# Antibody Fv design against septation protein SpoVG

Target, SpoVG from unclassified Candidatus Omnitrophota (possibly a single domain): MLNFTVKRLYRFDGEGSLKAIADVAIGEEFLVKGFRVVEGKKGIFVSGPQQAGNDGKWYPTAYPLNDEIKKELEKVVMEAFGNGE

Starting Fv, numbered sequentially along each chain (H: heavy, L: light; target residues carry no prefix): VH: DVQLQESGPSLVKPSQTLSLTCSVTGDSIRFYFWSWIRKFPGNRLEYMGFVYSSGRARYNPSLKSRISITRDTSKNQYYLDLNSVTTEDTATYYCANGFLYYWGQGTLVTVSA VL: DIVLTQSPATLSVTPGNSVSLSCRASQSVSFLLHWYQQKSHESPRLLIKYADTLHSGIPSRFSGSGSGTDFTLSINSVETEDFGMYFCQQPYNLLSTFGGGTKLEIK

Predicted complex (target, then binder):
């Protein structure tokens, strides 16, 4: 199983839904920037990095290919957000 | 390791303000968010609210304007004030970190005339 | 508010037997469900985080499962030190809520 480590996390205490951004290392050898912790209307969740396309829509730039890895990645980011380190 | 310690009075009269201090060691309260929880007689837990590192707080709606949670980063402490208490506020009060991984020992506060 | 309903309220068990405790949420909380143990005169102790992840230092006889609305804490081969209260908690809303608890007692 791939391991994930949050290398940096920036918190936002403002009124907006964006609560944090995080940079995640994969296997301690590959860094993916721009994971987000978002407070939605139903609750808090992790969203992956995106960039705008020429059509004005947002497209994921890195994402898990199965639910097990997705859950593990989200857990690691959420733990860094909630408890630090 | 993070350690939290509650302090304050164990007896408060009805209509007064209950004021508690949580002292934090092993981590800085300038980071993350920090919580207050209470346990009533009969073992019911109630999440009271939290304070962000910025000092902004959110509160359980059931406590509305009676509650205030503040912090003093220079002392590495955060505080609970609960106004206009009644005997129904008798409980063991806990401070805890963000997602409640670390809890203080708890302090019993009795509200009685 | 997200209501967490724990069942049973009390569970009597002979040491050595296995048990399962239920927590049901009034709406989906995804995998954001934690389990705590609280013994008399002690602070709550985190057992399971994120539905199924064993917290550091917790014996492997404890395990968790579930997602969405239905969650289970399992204790394989209950030991005498396991008796006490068990609570579920959801951090899905930042203003979190707790279940009503299950008391695990000796039969």
């Amino acid at each position: 199983m791939l391991n994930f480590t949050v290398k940096r996390l920036y918190r936002f205490d403002g009124e907006g839904s964006l609560k944090a951004i995080a940079d995640v290392a994969i296997g301690e050898e590959f860094l993916v920037k721009g994971f987000r912790v978002v407070e939605g209307k139903k609750g808090i969740f992790v969203s992956g990095p995106q960039q705008a396309g020429n059509d004005g829509k947002w497209y994921p730039t890195a994402y898990p290919l199965n639910d097990e890895i997705k859950k593990e990645l989200e857990k690691v980011v959420m733990e860094a957000f909630g408890n630090g380190e | 390791d993070v350690q939290l310690q509650e302090s304050g009075p164990s007896l408060v009269k009805p209509s007064q303000t209950l004021s508690l201090t949580c002292s934090v060691t092993g981590d800085s309260i300038r980071f993350y968010f920090w919580s207050w929880i209470r346990k009533f007689p009969g073992n019911r837990l109630e999440y009271m609210g939290f304070v962000y590192s910025s000092g902004r707080a959110r509160y359980n709606p059931s406590l509305k304007s009676r509650i205030s949670i503040t912090r003093d980063t220079s002392k590495n402490q955060y505080y609970l004030d609960l106004n206009s208490v009644t005997t129904e506020d008798t409980a063991t009060y806990y401070c805890a970190n963000g997602f409640l991984y670390y809890w203080g020992q708890g302090t019993l506060v009795t509200v009685s005339a | 508010d997200i209501v967490l309903t724990q069942s049973p309220a009390t569970l009597s068990v002979t040491p050595g037997n296995s048990v399962s405790l239920s927590c049901r949420a009034s709406q989906s909380v995804s995998f954001l469900l934690h389990w705590y143990q609280q013994k008399s005169h002690e602070s709550p102790r985190l057992l399971i985080k994120y539905a199924d992840t064993l917290h550091s230092g917790i014996p492997s006889r404890f395990s968790g499962s579930g997602s969405g609305t239905d969650f289970t804490l399992s204790i394989n081969s209950v030991e005498t030190e396991d008796f006490g209260m068990y609570f579920c908690q959801q951090p899905y809303n930042l203003l979190s809520t707790f279940g009503g608890g299950t008391k695990l007692e000796i039969k």

All structures and binding outcomes here come from a prediction model, and none has been measured.

## Round 1: H:R30K + L:P91L

With H:R30K + L:P91L, the Fv is expected to be a stronger binder than the starting design. Position H:30 in CDR-H1 has no lasting contact with the target either way, and L:91 in CDR-L3 only grazes I44 as proline or leucine.

The contacts change elsewhere: H:F33 settles against F81 and H:Y101 gains a hydrogen bond to E79, while L:N93 loses its bond to the K42 backbone. The benefit is probably indirect and cannot be assigned to either swap alone. Both are carried forward.

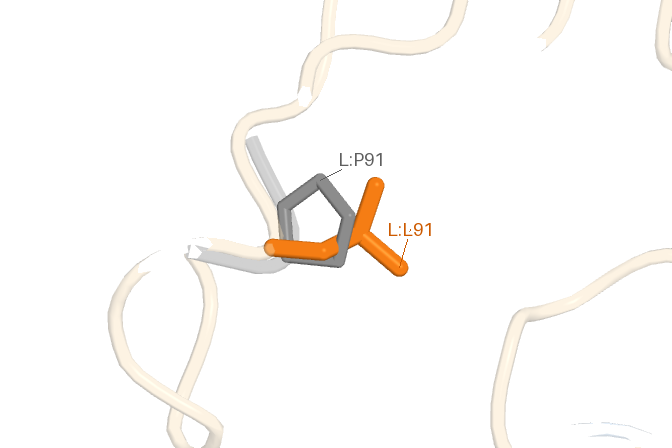
L:P91L, with the old side chain in gray and the new in orange; target residues, blue in these close-ups, are too distant to appear here. In every panel, a dashed line is a polar contact in that particular model; the text goes by what most predictions agree on, which may be fewer bonds.

## Round 2: H:S53F + L:Y92E

H:S53F + L:Y92E is expected to be a much weaker binder than the best design so far. Before the swaps, H:S53 in CDR-H2 hydrogen-bonds to D13, and L:Y92 lies against K42 and G43 while pairing backbones with I44.

The model cannot place the variant reliably, so its contacts are unknown. Losing either the small hydroxyl side chain or the ring that covers the target loop could be responsible. Both swaps are dropped.

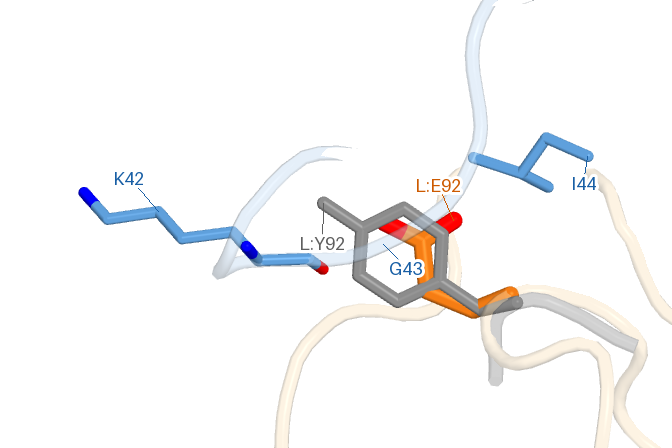
L:Y92E beside target residues K42, G43 and I44.

## Round 3: H:F31W + H:S54Y

The expectation for H:F31W + H:S54Y is a far weaker binder. In the best design so far, H:F31 has no persistent target contact and H:S54 rests against D13. The variant has no trustworthy docked structure. Larger rings may crowd the D13 loop, but the two effects cannot be separated, and neither swap is kept.

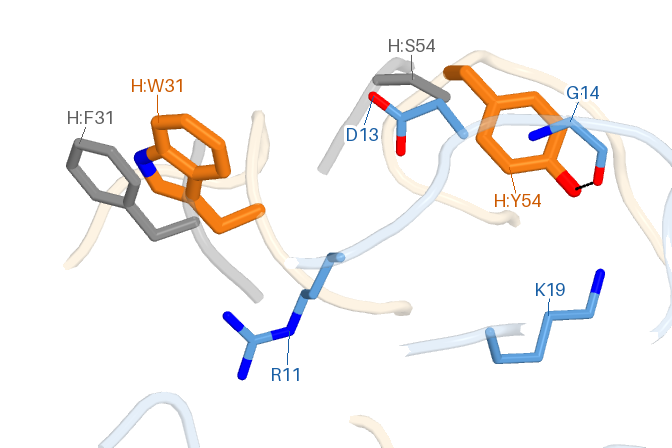
H:S54Y and H:F31W with target residues R11, D13, G14 and K19.

## Round 4: L:Y50W

L:Y50W is expected to bind about as well as the best design so far. The CDR-L2 tyrosine lies along the target helix at K75, M78 and E79, and hydrogen-bonds to both the side chain and backbone of E79. Tryptophan keeps the K75 and M78 contacts and the side-chain bond, giving up the rest. Either ring, with its hydrogen-bond donor, seems adequate here. Tyrosine stays.

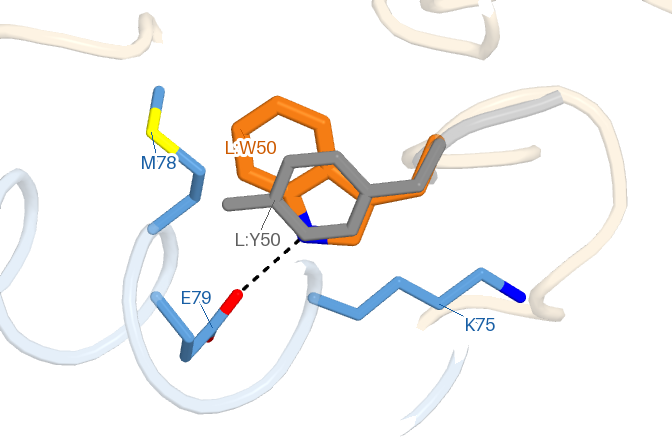
L:Y50W against target residues K75, M78 and E79.

## Round 5: H:Y52K

A weaker binder is expected from H:Y52K. Tyrosine leans on D13, whereas lysine hydrogen-bonds to the D13 backbone and brings its positive charge close to K19. The H:F33 contact with F81 and the L:L32 contact with I44 also disappear. Repulsion and lost packing plausibly outweigh the new bond, and the swap is discarded.

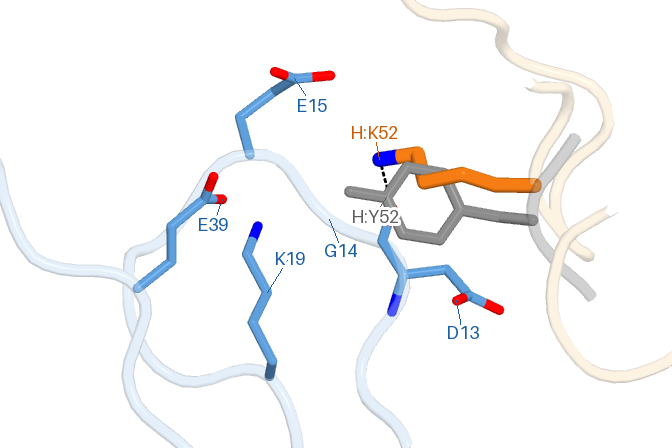
H:Y52K among target residues D13, G14, E15, K19 and E39.

## Round 6: L:D52Q

L:D52Q is expected to be a weaker binder. The CDR-L2 aspartate forms salt bridges with K71 and K75, but neutral glutamine only brushes K75. L:F31 also loses touch with K71, and L:L32 with I44. This lysine-bearing stretch of helix appears to favor a negative partner, so aspartate remains.

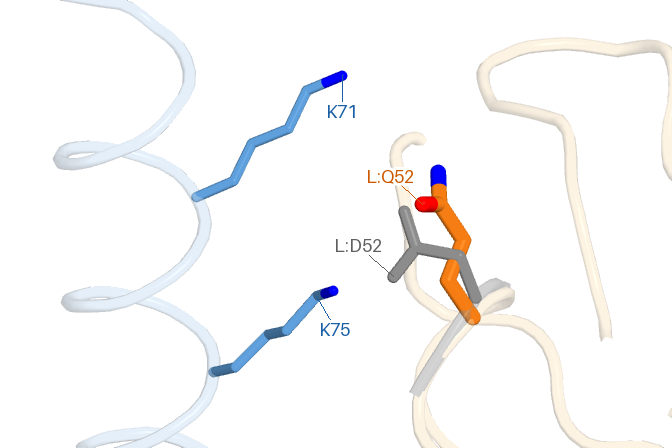
L:D52Q facing target residues K71 and K75.

## Round 7: H:Y101R

H:Y101R is expected to be a much stronger binder. The CDR-H3 tyrosine touches E79 and N83 and hydrogen-bonds to E79. Arginine leaves E79, stays against N83, and bonds to N83 through its own backbone. Nearby, H:F99 gains a backbone-to-backbone bond with G82, although it lets go of M78, and H:Y32 leaves N83.

No salt bridge appears, so the likelier explanation is that removing the ring lets CDR-H3 sit better on the end of the helix. This becomes the best design so far.

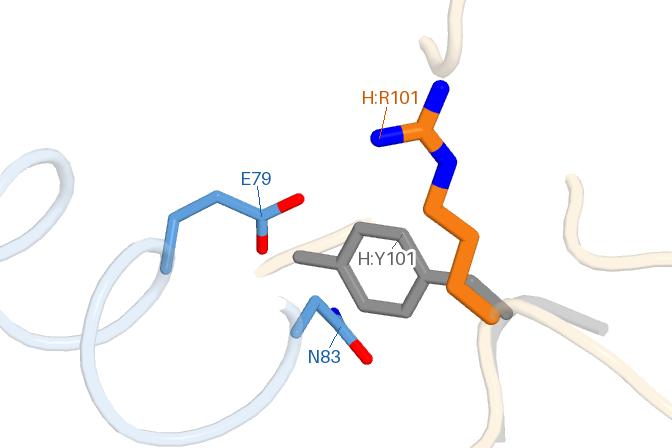
H:Y101R with target residues E79 and N83.

## Round 8: H:F31Y

Against this new baseline, H:F31Y is expected to leave binding essentially unchanged. H:F31 now hydrogen-bonds to R11 through its backbone, and tyrosine does the same. A main-chain bond has little use for an extra hydroxyl, which may explain the tie. Phenylalanine is retained.

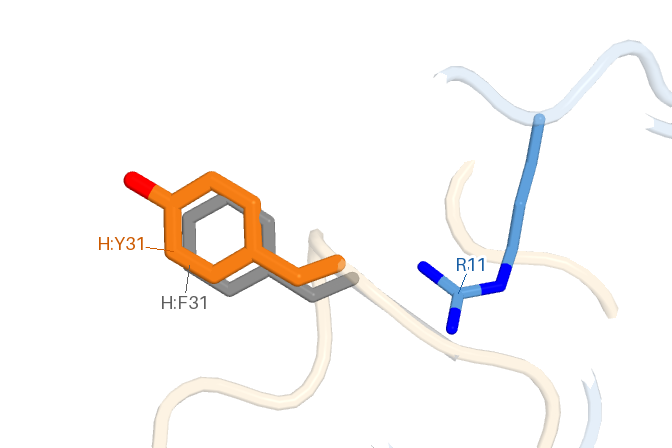
H:F31Y next to target residue R11.

## Round 9: L:F31L

L:F31L is expected to be neither a stronger nor a weaker binder. The CDR-L1 phenylalanine covers K71, E74 and K75, while leucine reaches only the lysines. The salt bridge from L:D52 to K71 also lapses.

A smaller hydrophobic group apparently suffices against the lysines' carbon chains. Read alongside L:D52Q, this hints that the K75 bridge matters more than the K71 bridge. The swap is not adopted.

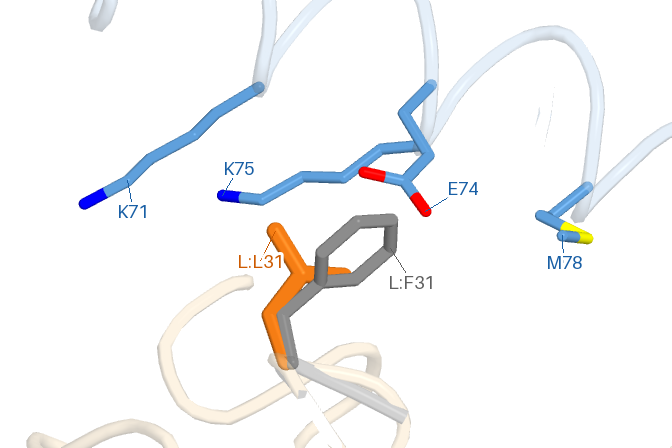
L:F31L over target residues K71, E74, K75 and M78.

## Round 10: H:R58H + L:Y50Q

Together, H:R58H + L:Y50Q are expected to give a far weaker binder. H:R58 forms a salt bridge with E39 despite the like charge of nearby K19, and L:Y50 spans K75, M78 and E79.

The variant's placement is too uncertain to read. Histidine is shorter than arginine and mostly neutral, and glutamine lacks the broad face shared by tyrosine and tryptophan, so either could be at fault. Both are set aside.

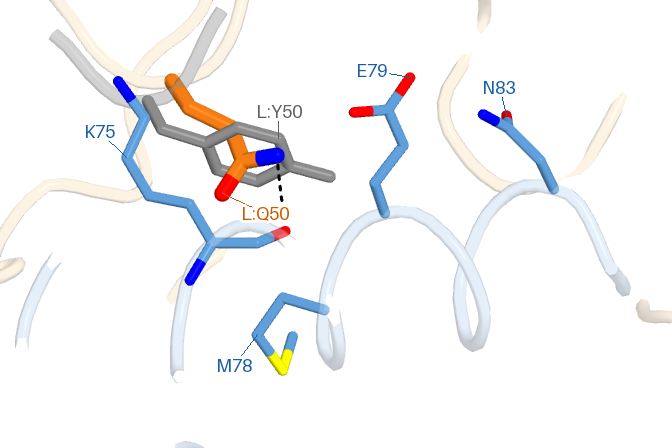
L:Y50Q with target residues K75, M78, E79 and N83.

## Round 11: H:F99L

H:F99L is expected to be a much weaker binder. The CDR-H3 phenylalanine nestles against F81 and G82 and pairs backbones with G82. Leucine only touches G82, and the backbone bond from H:R101 to N83 goes too. The ring seems to hold the loop where those bonds can form, so it stays.

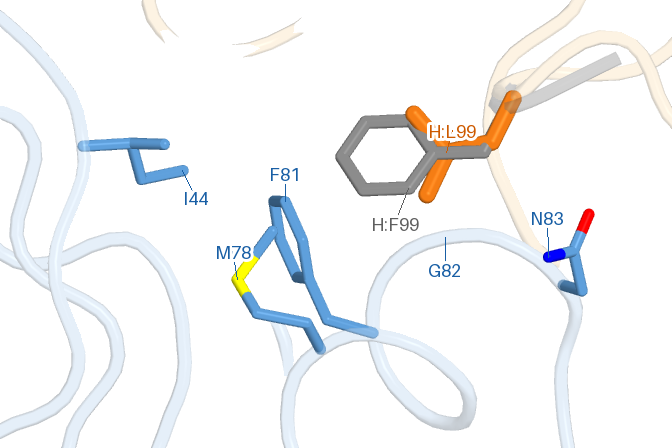
H:F99L near target residues I44, M78, F81, G82 and N83.

## Round 12: L:Y92W

With L:Y92W, a weaker binder is expected. Tryptophan preserves tyrosine's contacts with K42 and G43 and its backbone pairing with I44. It even adds a hydrogen bond to the K42 backbone, while L:L94 picks up E39 and F81. These contacts do not account for the decline. The swap is not kept.

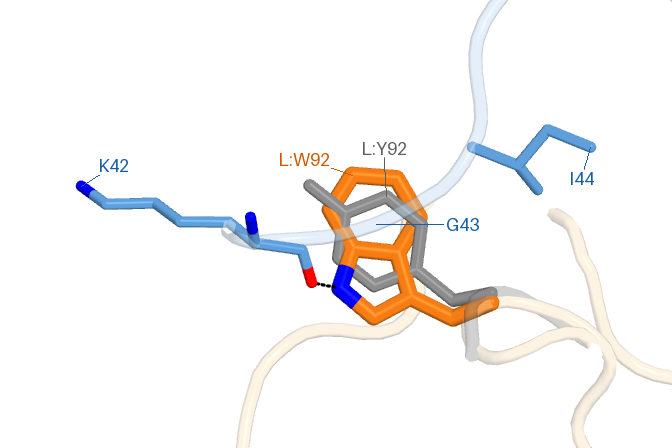
L:Y92W along target residues K42, G43 and I44.

## Round 13: H:R56W + L:L94W

H:R56W + L:L94W is expected to be a far weaker binder. H:R56, though close to K19, hydrogen-bonds to the backbone of D13 and G14 and rests on E15. L:L94 contacts I44.

No dependable arrangement emerges for the variant. Tryptophan may be unable to replace arginine's flexible reach, or may be too bulky beside I44. Neither swap goes forward.

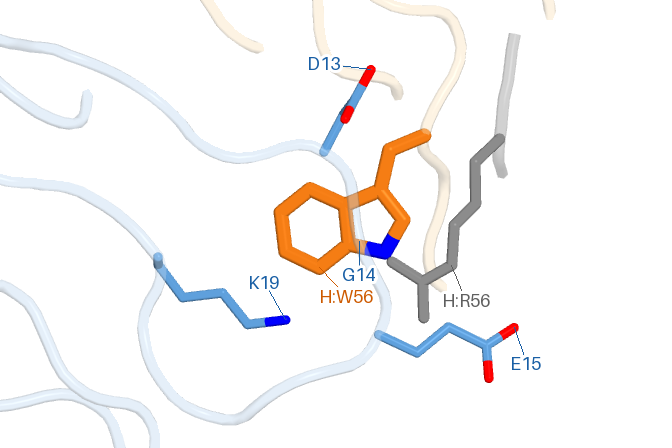
H:R56W with target residues D13, G14, E15 and K19.

## Round 14: H:F99M + L:F31G

A much weaker binder is expected from H:F99M + L:F31G. Methionine touches G82 but loses F81 and the backbone pairing, and glycine gives up the contacts with K71, E74 and K75. L:L94 gains E39, but H:F31 parts from R11, H:F33 from G82, and H:R101 loses its bond to N83.

The pattern at H:99 resembles that of leucine, though the glycine may also contribute. Both swaps are dropped.

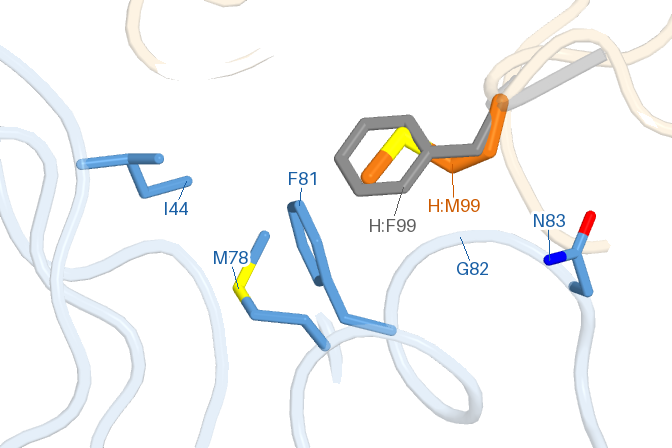
H:F99M near target residues I44, M78, F81, G82 and N83.

## Round 15: L:N93S

L:N93S is expected to be a comparable binder. Neither asparagine nor serine holds a sustained target contact at this CDR-L3 position, which fits the lack of effect. Neighboring L:L94 gains a contact with F81, to no evident benefit. Asparagine stays.

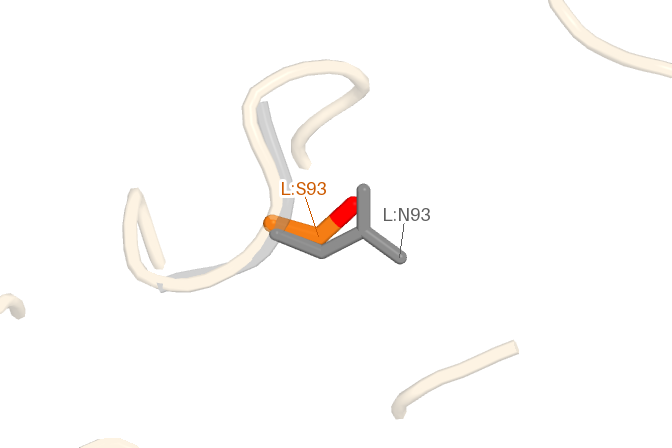
L:N93S, with no target residue near enough to be drawn.

## Round 16: H:R101N

H:R101N is expected to match the best design so far. Arginine bonds to N83 through its backbone, whereas asparagine uses its side chain to bond to E79 and N83. Both lie against N83. H:Y32 regains N83, and H:R56 loses its bond to G14.

Positive charge therefore seems unnecessary here. What both residues offer over tyrosine is a non-aromatic side chain and a hydrogen bond to N83. Arginine is retained.

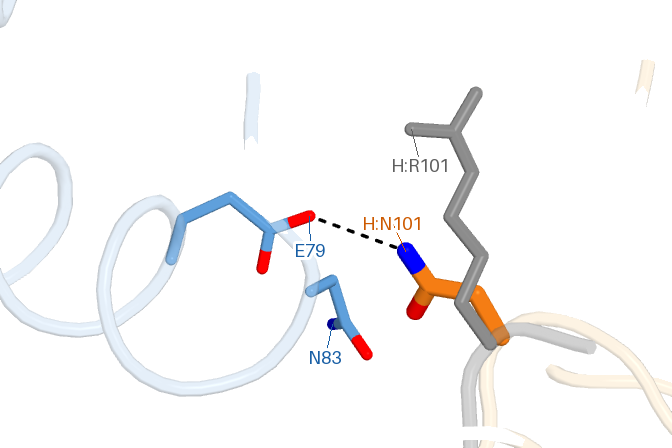
H:R101N with target residues E79 and N83.

## Round 17: H:F99D

H:F99D is expected to be a far weaker binder. Aspartate touches G82 but loses F81 and the backbone pairing. H:F31, H:F33 and H:N97 lose their links to R11, G82 and N83, respectively. New contacts from H:Y32 to N83, L:Y50 to M78 and L:N93 to K42 do not compensate.

Since uncharged leucine also fares badly, the missing ring is a likelier common cause than charge. The swap is discarded.

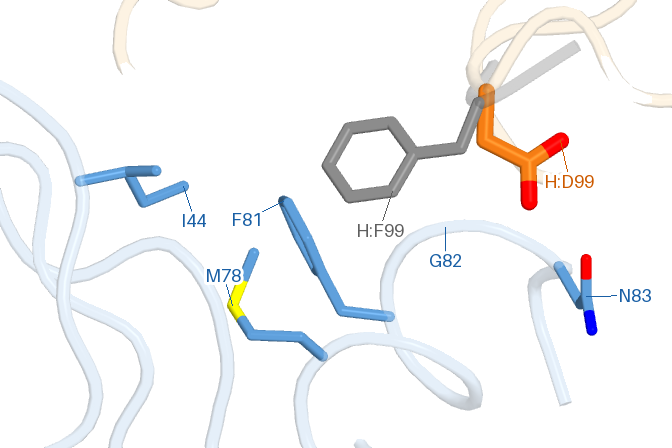
H:F99D near target residues I44, M78, F81, G82 and N83.

## Final design: H:R30K + H:Y101R + L:P91L

The best design overall comes from round 7. It is expected to be a much stronger binder than the start, and its interface is predicted with confidence.

Final sequence: VH: DVQLQESGPSLVKPSQTLSLTCSVTGDSIKFYFWSWIRKFPGNRLEYMGFVYSSGRARYNPSLKSRISITRDTSKNQYYLDLNSVTTEDTATYYCANGFLRYWGQGTLVTVSA VL: DIVLTQSPATLSVTPGNSVSLSCRASQSVSFLLHWYQQKSHESPRLLIKYADTLHSGIPSRFSGSGSGTDFTLSINSVETEDFGMYFCQQLYNLLSTFGGGTKLEIK

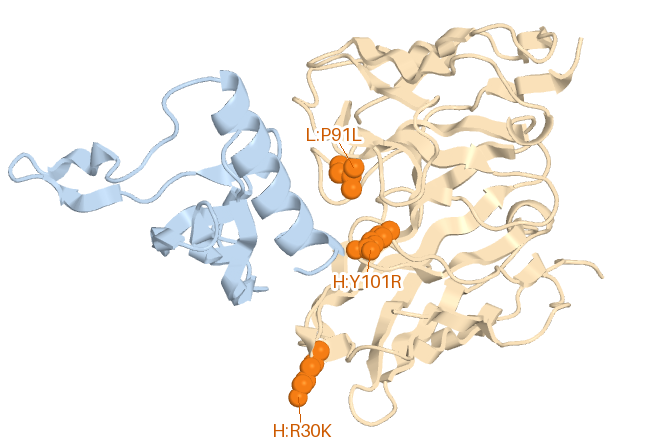
The final complex, with the target in pale blue, the binder in pale orange and the changed side chains as orange spheres.

## What this target wants from a binder

The predictions favor a close CDR-H3 fit at the end of the target helix. That means phenylalanine at H:99, against F81 and G82, and a polar, non-aromatic residue at H:101, either arginine or asparagine, bonding to N83.

Along the helix, they favor an acid at L:52 facing K71 and K75, tyrosine or tryptophan at L:50, and phenylalanine or leucine at L:31. Tyrosine is preferred at L:92 on the K42–I44 stretch and at H:52 beside D13. The serines at H:53 and H:54, the arginines at H:56 and H:58, and L:L94 are sensible to keep, though they were changed only in paired swaps. The pair H:K30 and L:L91 appears to help indirectly.

The predictions disfavor removing the H:99 ring, neutralizing L:52, putting lysine at H:52 near K19, and enlarging L:92 to tryptophan, even though that adds contacts. Every pair that brings a bulky ring into CDR-H2 is also predicted to bind far more weakly.